Designing an antibody against the helices of FliJ

How does an antibody grip a helical surface where acidic and amide side chains are interspersed with leucines, isoleucines and aromatic rings? It has to cover the greasy patches without leaving the polar groups beside them buried and unpaired. That is the problem posed by this site on the flagellar protein FliJ from an unclassified Nitratiruptor. All structures and outcomes here are computed predictions, untested at the bench.

The target sequence: MKKNSLQLFIKENKIQLDKLSNEKRELDVSIDELIAYKQSIIKNIDDLEKQTCQTLFEQIHTINFIRELKLNISKIDFQIEQLEQKKEYILQQMKELRAIKKAYEKLQEKMKKLQQKREEKHEEIMAEESYRFHTNKQ

The starting antibody Fv: VH: EVQLVESGGGLVQPGGSLRLSCAASGFGFKYKDMNWVRQAPGKGLEWVGFISNILDGGTTEYSTSVKGRFTISRDNSKNTLYLQMNSLRAEDTAVYYCARALPVGLLDFWGQGTLVTVSS VL: DIQMTQSPSSLSASVGDRVTITCRASSSTVVVHWYQQKPGKAPKLLIYDTNNLQSGVPSRFSGSGSGTDYTLTISSLQPEDFATYYCQQSSSTPYTFGQGTKLEIK

Co-folded model of the target and the binder:
């Protein structure tokens, strides 16, 4: 494998990792926004459960309002779950690309060592041939 | 920081067409429902419609006043929301805002709007 | 379709006054939001889900309500509070706004 080809594979892997990292960031922001919104609804339910109602009519209205807020939480939880699943998939893809990058880097080191060994052997041969040439003329 | 910037407004004659754009940044655009809301000069706010996020399939809904004439679309690769307005009428004259939504139609961020004037 | 009817349509008040704006839905709703709009500016979210204060909104603003009746209250009016206020339901599409309440300086 030519050195330029391996460098291009490593560069392409980096570009893919950067794209996945950006999508992970977008997912993290979206999940954080939903969690913050959910927490505000939970606090609202807590406050409503602690308030003192004067009439049965007020109690019924409060119970119905809390029920609707809990349904809203369920919708938010479902969306968070979908985003977390997509995030998990992206994290697995990034893990795989990092492993591939590490394998390419190891291959690059092996090729560098093999080329160095061939150069050392060639220099050895040329030095030996040069010595025989000069000693035979004497 | 979240930013929404509308563009494409201008003067158009009745029966004409115009396409508005809304450039979004600072958030995961494809994971948010996006809305158009308009405001005629000196009047109140009127919801135009929305397009849902990628998880809900990018479906659209419209107010009855624009249904059949306006089309909302999005390009998630460009973080851009569009409003195609056809068969424009004088009553469509308004500032058009784009707004992102959290679940249940909470419009937590708005652009500054773009003016559309429909006049002979 | 759920219609939102605000009252009053306009209101004159002095700095320091307690101000109440009401919004009535044509059918029962639980997802009501309040927006503030100053002349030449986009609306700004104040209150979401009836009584939750948006980050950065002063504590003099509060919301309440249930069923069909919702209220926005400003406990001690400040000069920067003179604006138009809108309620909005998001319980069902089409989402609808009240017609607005213009709060003017007396």
């Amino acid at each position: 494998m030519k050195k330029n080809s391996l460098q291009l594979f490593i560069k392409e892997n980096k570009i893919q990792l950067d794209k996945l990292s950006n999508e992970k960031r977008e997912l993290d922001v979206s999940i954080d926004e939903l969690i913050a919104y959910k927490q505000s609804i939970i606090k609202n339910i807590d406050d409503l459960e602690k308030q003192t109602c004067q009439t049965l009519f007020e109690q019924i209205h409060t119970i119905n309002f809390i029920r609707e807020l809990k349904l809203n939480i369920s919708k938010i939880d479902f969306q968070i779950e979908q985003l977390e699943q997509k995030k998990e998939y992206i994290l697995q893809q990034m893990k795989e690309l990092r492993a591939i990058k590490k394998a390419y880097e190891k291959l690059q080191e092996k090729m560098k060592k093999l080329q160095q060994k061939r150069e050392e052997k060639h220099e050895e041969i040329m030095a030996e041939e040069s010595y025989r040439f000069h000693t035979n003329k004497q | 920081e979240v930013q929404l910037v509308e563009s494409g407004g201008g003067l158009v004659q009745p029966g004409g067409s115009l396409r508005l754009s809304c450039a979004a940044s600072g958030f995961g655009f494809k994971y948010k429902d996006m809305n158009w809301v308009r405001q005629a000069p000196g009047k109140g706010l009127e919801w135009v419609g929305f397009i849902s996020n990628i998880l809900d399939g990018g479906t659209t809904e419209y107010s009855t006043s624009v249904k059949g004439r306006f089309t909302i679309s999005r390009d998630n690769s460009k973080n851009t929301l569009y409003l195609q307005m056809n068969s424009l009428r004088a009553e469509d004259t308004a500032v058009y805002y784009c707004a992102r939504a959290l679940p249940v139609g909470l419009l937590d961020f708005w652009g500054q709007g773009t003016l559309v004037t429909v006049s002979s | 379709d759920i219609q939102m009817t605000q009252s009053p349509s306009s209101l004159s008040a002095s700095v320091g006054d307690r101000v109440t704006i009401t919004c009535r839905a044509s059918s029962s709703t639980v997802v009501v939001h309040w927006y503030q709009q100053k002349p030449g500016k986009a609306p700004k979210l104040l209150i979401y889900d009836t009584n939750n204060l948006q980050s950065g909104v002063p504590s003099r603003f509060s919301g309440s309500g249930s069923g069909t009746d919702y209220t926005l209250t400003i406990s001690s009016l400040q000069p920067e509070d003179f604006a138009t206020y809108y309620c909005q339901q998001s319980s069902s599409t089409p989402y609808t706004f009240g017609q607005g309440t213009k709060l003017e300086i007396k």

Antibody residues are marked HC (heavy chain) or LC (light chain) and numbered sequentially along each chain; unmarked residues belong to FliJ. Each mutant is built from, and compared with, the current lead.

HC Lys32 forms a salt bridge with Glu33. Is binding preserved on swapping HC Lys32 to Tyr? No, it is predicted to be reduced. No reliable bound structure emerges, so the cause is unclear, and the starting design stays.

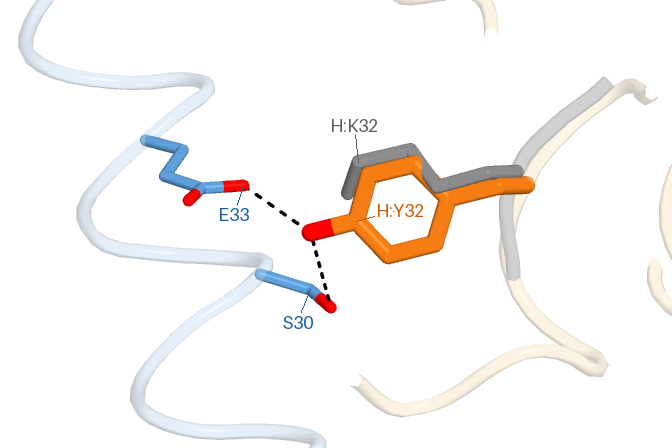
HC Lys32 to Tyr near Ser30 and Glu33, with the old side chain gray, the new one orange and target residues blue. Each close-up shows one of several predicted models, with close polar atoms joined by dashes; a bond that most other predictions lack is treated as absent in the text.

LC Val30 only grazes Phe65, while LC Asn51 hydrogen-bonds to Asn44. How does swapping both to Ile alter the interaction? The modelled interaction is enhanced, making this the current lead. LC Ile30 lies against Phe65, Glu68 and Leu69, and LC Ile51 rests on Asn44, although HC Val104 leaves Asn72 and LC Thr50 leaves Phe65. Extra hydrophobic burial may help, but neither swap can be credited alone.

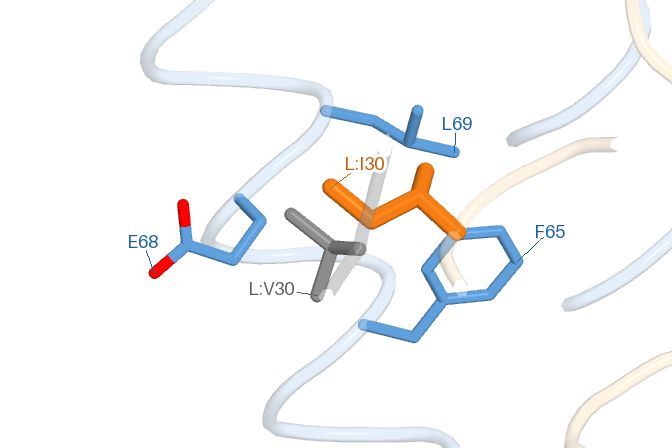
LC Val30 to Ile beside Phe65, Glu68 and Leu69.

The framework residue LC Tyr48 touches Tyr37 and Ser40. LC Asp49 hydrogen-bonds to both and has a backbone hydrogen bond with Asn44. How do LC Tyr48 to Leu and LC Asp49 to Gln together affect the favourability of binding? It goes down in the prediction, and both are dropped. The new residues keep contact with Tyr37, and the glutamine reaches Ile41, but their links to Ser40 and Asn44 vanish, which may explain the decline.

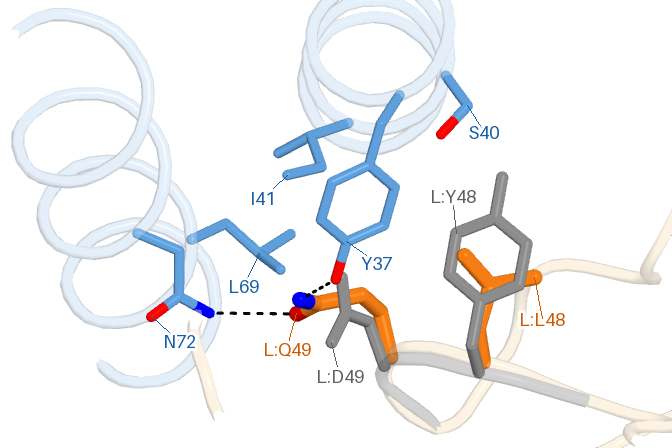
LC Tyr48 to Leu and LC Asp49 to Gln near Tyr37, Ser40 and Ile41, with the old binder overlaid on the new pose.

HC Leu55, in CDR-H2, leans on Gln82 and Leu83. Does binding hold up with HC Leu55 to Thr? No, predicted binding weakens, so the leucine stays. Threonine reaches only Gln82, probably being too short and polar to cover Leu83.

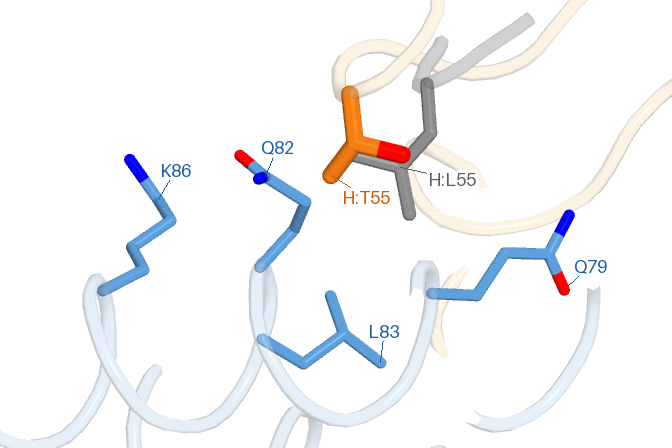
HC Leu55 to Thr near Gln82 and Leu83.

HC Val104, in CDR-H3, has no lasting contact in the current lead. What does HC Val104 to Thr do to the interaction? It strengthens the computed interaction and is carried forward. Threonine hydrogen-bonds to Tyr37 and nestles against Tyr37, Asn72 and Ile76. HC Pro103 also picks up Lys75 and Gln79, and LC Tyr48 bonds to Ser40. A hydroxyl on a valine-sized side chain seems to suit this partly polar spot.

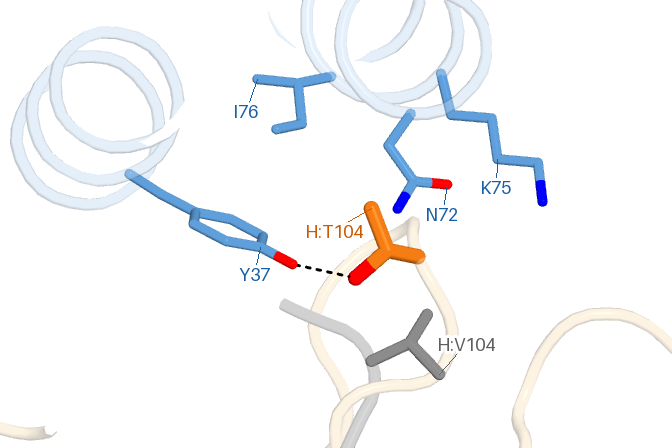
HC Val104 to Thr among Tyr37, Asn72, Lys75 and Ile76.

In the same loop, HC Leu102 sits against Tyr37. How favourable is binding after HC Leu102 to Pro? Predicted favourability falls sharply, and the swap is rejected. Proline still touches Tyr37, but HC Thr104 and LC Asp49 lose their hydrogen bonds to it. HC Asp108 gains one, and HC Tyr31 reaches Lys86. Proline's constrained backbone may reshape the loop at a cost these gains cannot repay.

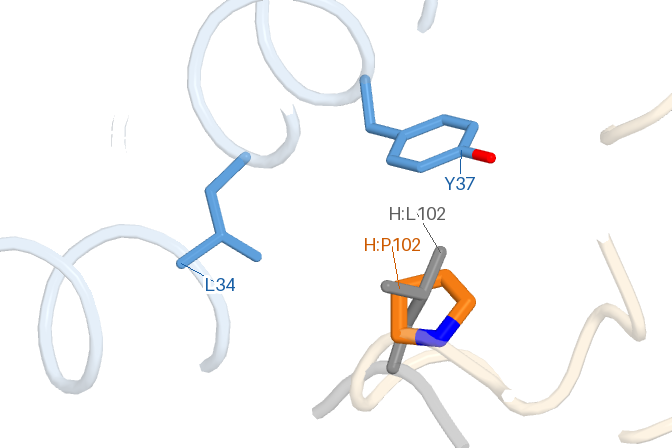
HC Leu102 to Pro beside Leu34 and Tyr37.

HC Gly58, in CDR-H2, makes no persistent contact. Is binding preserved with HC Gly58 to Glu? Yes, it is predicted to be essentially preserved. Glutamate finds no partner either, and the current lead keeps its glycine.

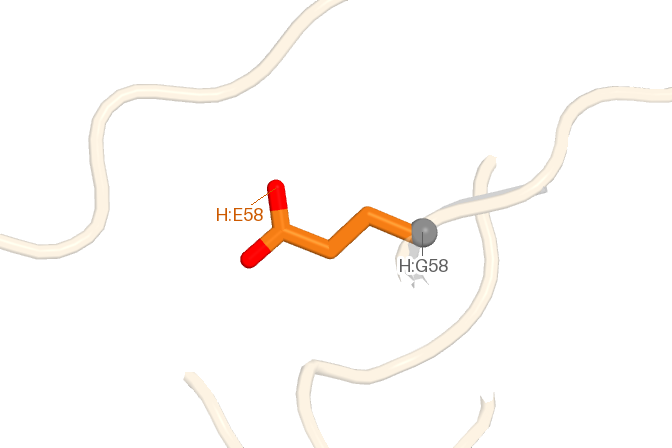
HC Gly58 to Glu, with no target residue close enough to draw.

HC Tyr31 hydrogen-bonds to Glu23 and covers Leu27 and Leu83, while LC Asp49 now bonds to Tyr37 and Asn72. How do HC Tyr31 to Phe and LC Asp49 to Glu change the interaction? They leave the modelled interaction about the same and are not kept. Phenylalanine loses the hydrogen bond but touches all three partners; glutamate keeps both bonds and adds contact with Ile41. The swaps could each be neutral or could offset one another.

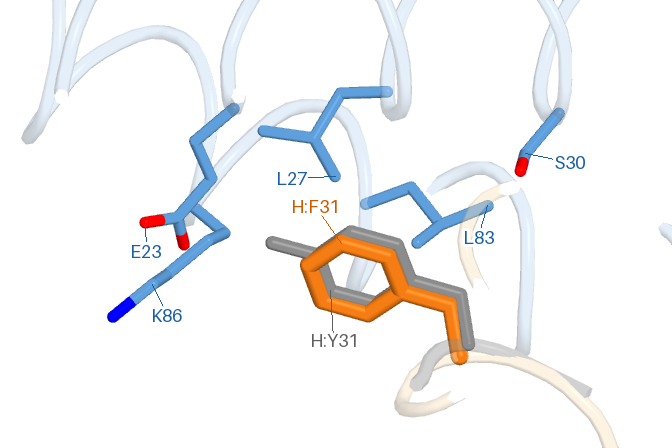
HC Tyr31 to Phe near Glu23, Leu27 and Leu83.

LC Val31 contacts Phe65, and LC Asp49 still bonds to Tyr37 and Asn72. What happens to favourability with LC Val31 to His plus LC Asp49 to Ile? It drops steeply in the calculation, and the pair is discarded. Isoleucine cannot make those side-chain hydrogen bonds, but the complex is too uncertain to blame either swap.

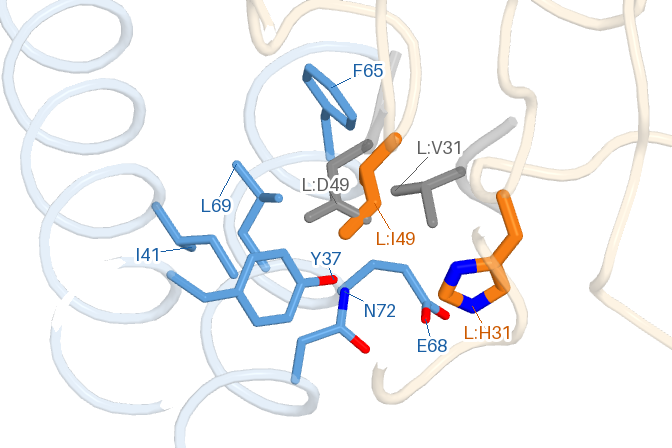
LC Val31 to His and LC Asp49 to Ile near Tyr37, Phe65 and Asn72.

HC Lys32 still pairs with Glu33. Is binding preserved when HC Lys32 to Tyr is made in the current lead? It is predicted to be preserved and improved, so this mutant takes over. Tyrosine hydrogen-bonds to Ser30 and Glu33 and lies against Ser30, while HC Tyr31 gains Lys86. The same swap hurt the starting design, so the intervening changes may position the antibody to accommodate the ring.

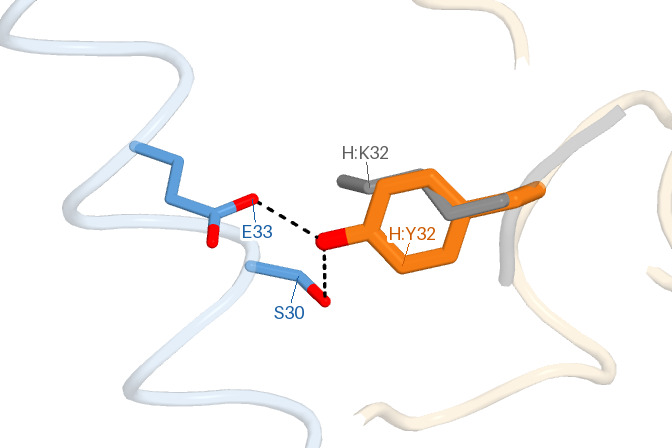
HC Lys32 to Tyr beside Ser30 and Glu33.

Next door in CDR-H1, HC Tyr31 bonds to Glu23 and spans Leu27, Leu83 and Lys86. How does HC Tyr31 to His alter the interaction? The predicted interaction is diminished, and tyrosine stays. Histidine keeps both leucines and a backbone hydrogen bond with Gln79 but loses Glu23 and Lys86, suggesting that its smaller, more polar ring covers too little.

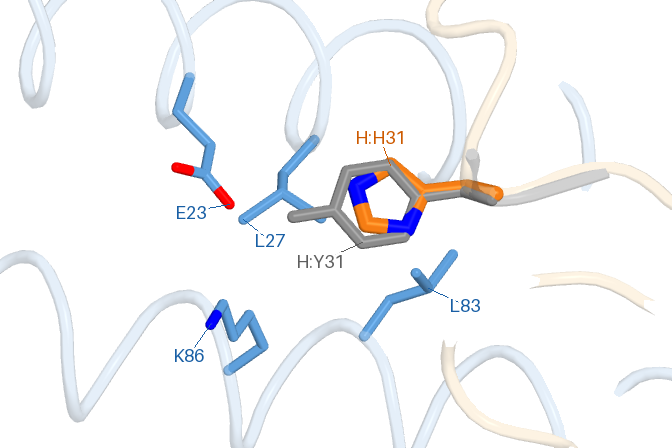
HC Tyr31 to His among Glu23, Leu27, Leu83 and Lys86.

HC Arg100, in CDR-H3, makes a salt bridge with Glu33. How is favourability affected by HC Arg100 to Gln? It is computed to fall a long way, so arginine remains. The mutant cannot be placed with confidence, but a shorter, neutral side chain plausibly leaves Glu33 without a countercharge.

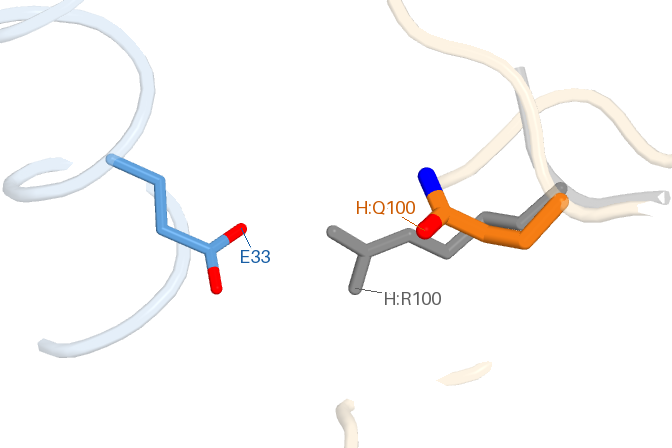
HC Arg100 to Gln near Glu33, with the mutant overlaid on the earlier design's pose.

HC Asp33 has no stable target contact, and LC Thr29, in CDR-L1, rests on Asn64. Does binding survive HC Asp33 to Asn with LC Thr29 to Ser? Yes, predicted binding is much the same, and the current lead stands. The asparagine remains unengaged, while serine just brushes Asn64 and Glu68.

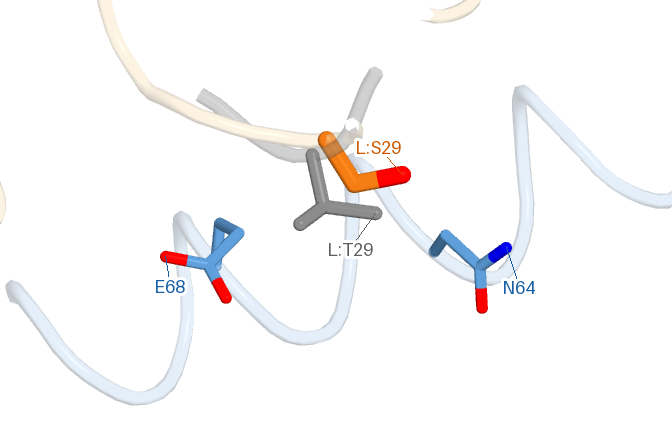
LC Thr29 to Ser near Asn64 and Glu68.

With its Asn64 contact at stake, what does LC Thr29 to Ser do alone? It leaves the modelled interaction essentially unaltered and is not adopted. Serine again skims Asn64 and Glu68, so threonine's methyl group appears to contribute little.

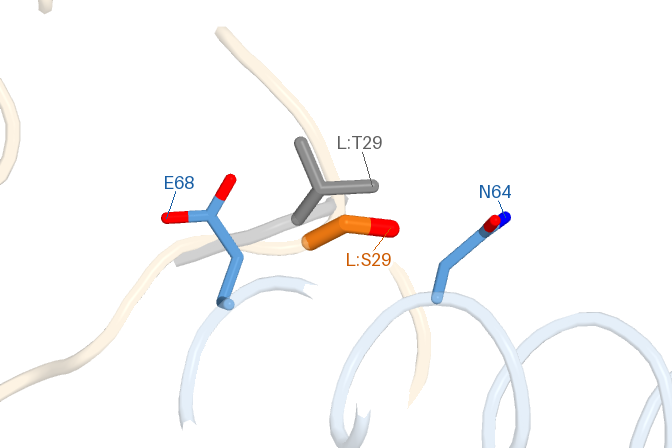
LC Thr29 to Ser beside Asn64 and Glu68.

The best design combines LC Val30 to Ile, LC Asn51 to Ile, HC Val104 to Thr and HC Lys32 to Tyr. It is predicted to bind far better than the start, with a confidently modelled interface.

Its sequence: VH: EVQLVESGGGLVQPGGSLRLSCAASGFGFKYYDMNWVRQAPGKGLEWVGFISNILDGGTTEYSTSVKGRFTISRDNSKNTLYLQMNSLRAEDTAVYYCARALPTGLLDFWGQGTLVTVSS VL: DIQMTQSPSSLSASVGDRVTITCRASSSTIVVHWYQQKPGKAPKLLIYDTINLQSGVPSRFSGSGSGTDYTLTISSLQPEDFATYYCQQSSSTPYTFGQGTKLEIK

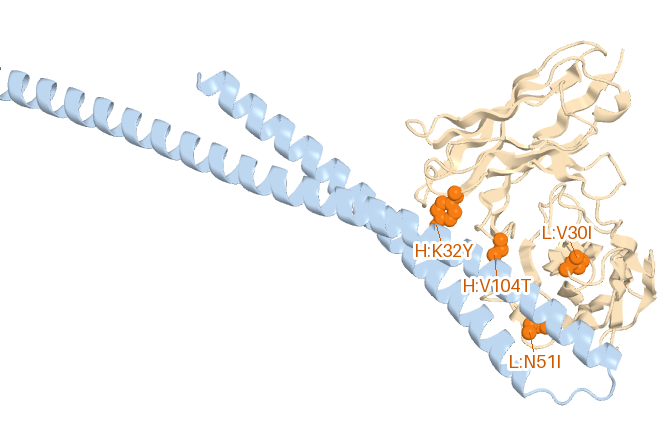
The final complex, with FliJ pale blue, the antibody pale orange and side chains changed from the start as orange spheres.

The predictions favour a binder that surrounds Tyr37, with packing from HC Leu102, HC Leu106 and LC Tyr48 and hydrogen bonds from HC Thr104 and an acidic residue at LC 49. They favour positive charges opposite the glutamates, HC Arg100 at Glu33 and HC Lys30 at Glu23, though the latter is never varied. Around Leu83 they prefer a large aromatic at HC 31 and leucine at HC 55. The isoleucines at LC 30 and LC 51 help as a pair, and tyrosine at HC 32 helps only in the later background.

The modelled interface tolerates the swaps at HC 33, HC 58 and LC 29 without gaining from them. It argues against proline at HC 102, removing the charge at HC 100, smaller polar residues at HC 31 or HC 55, and paired swaps that give up the acid at LC 49.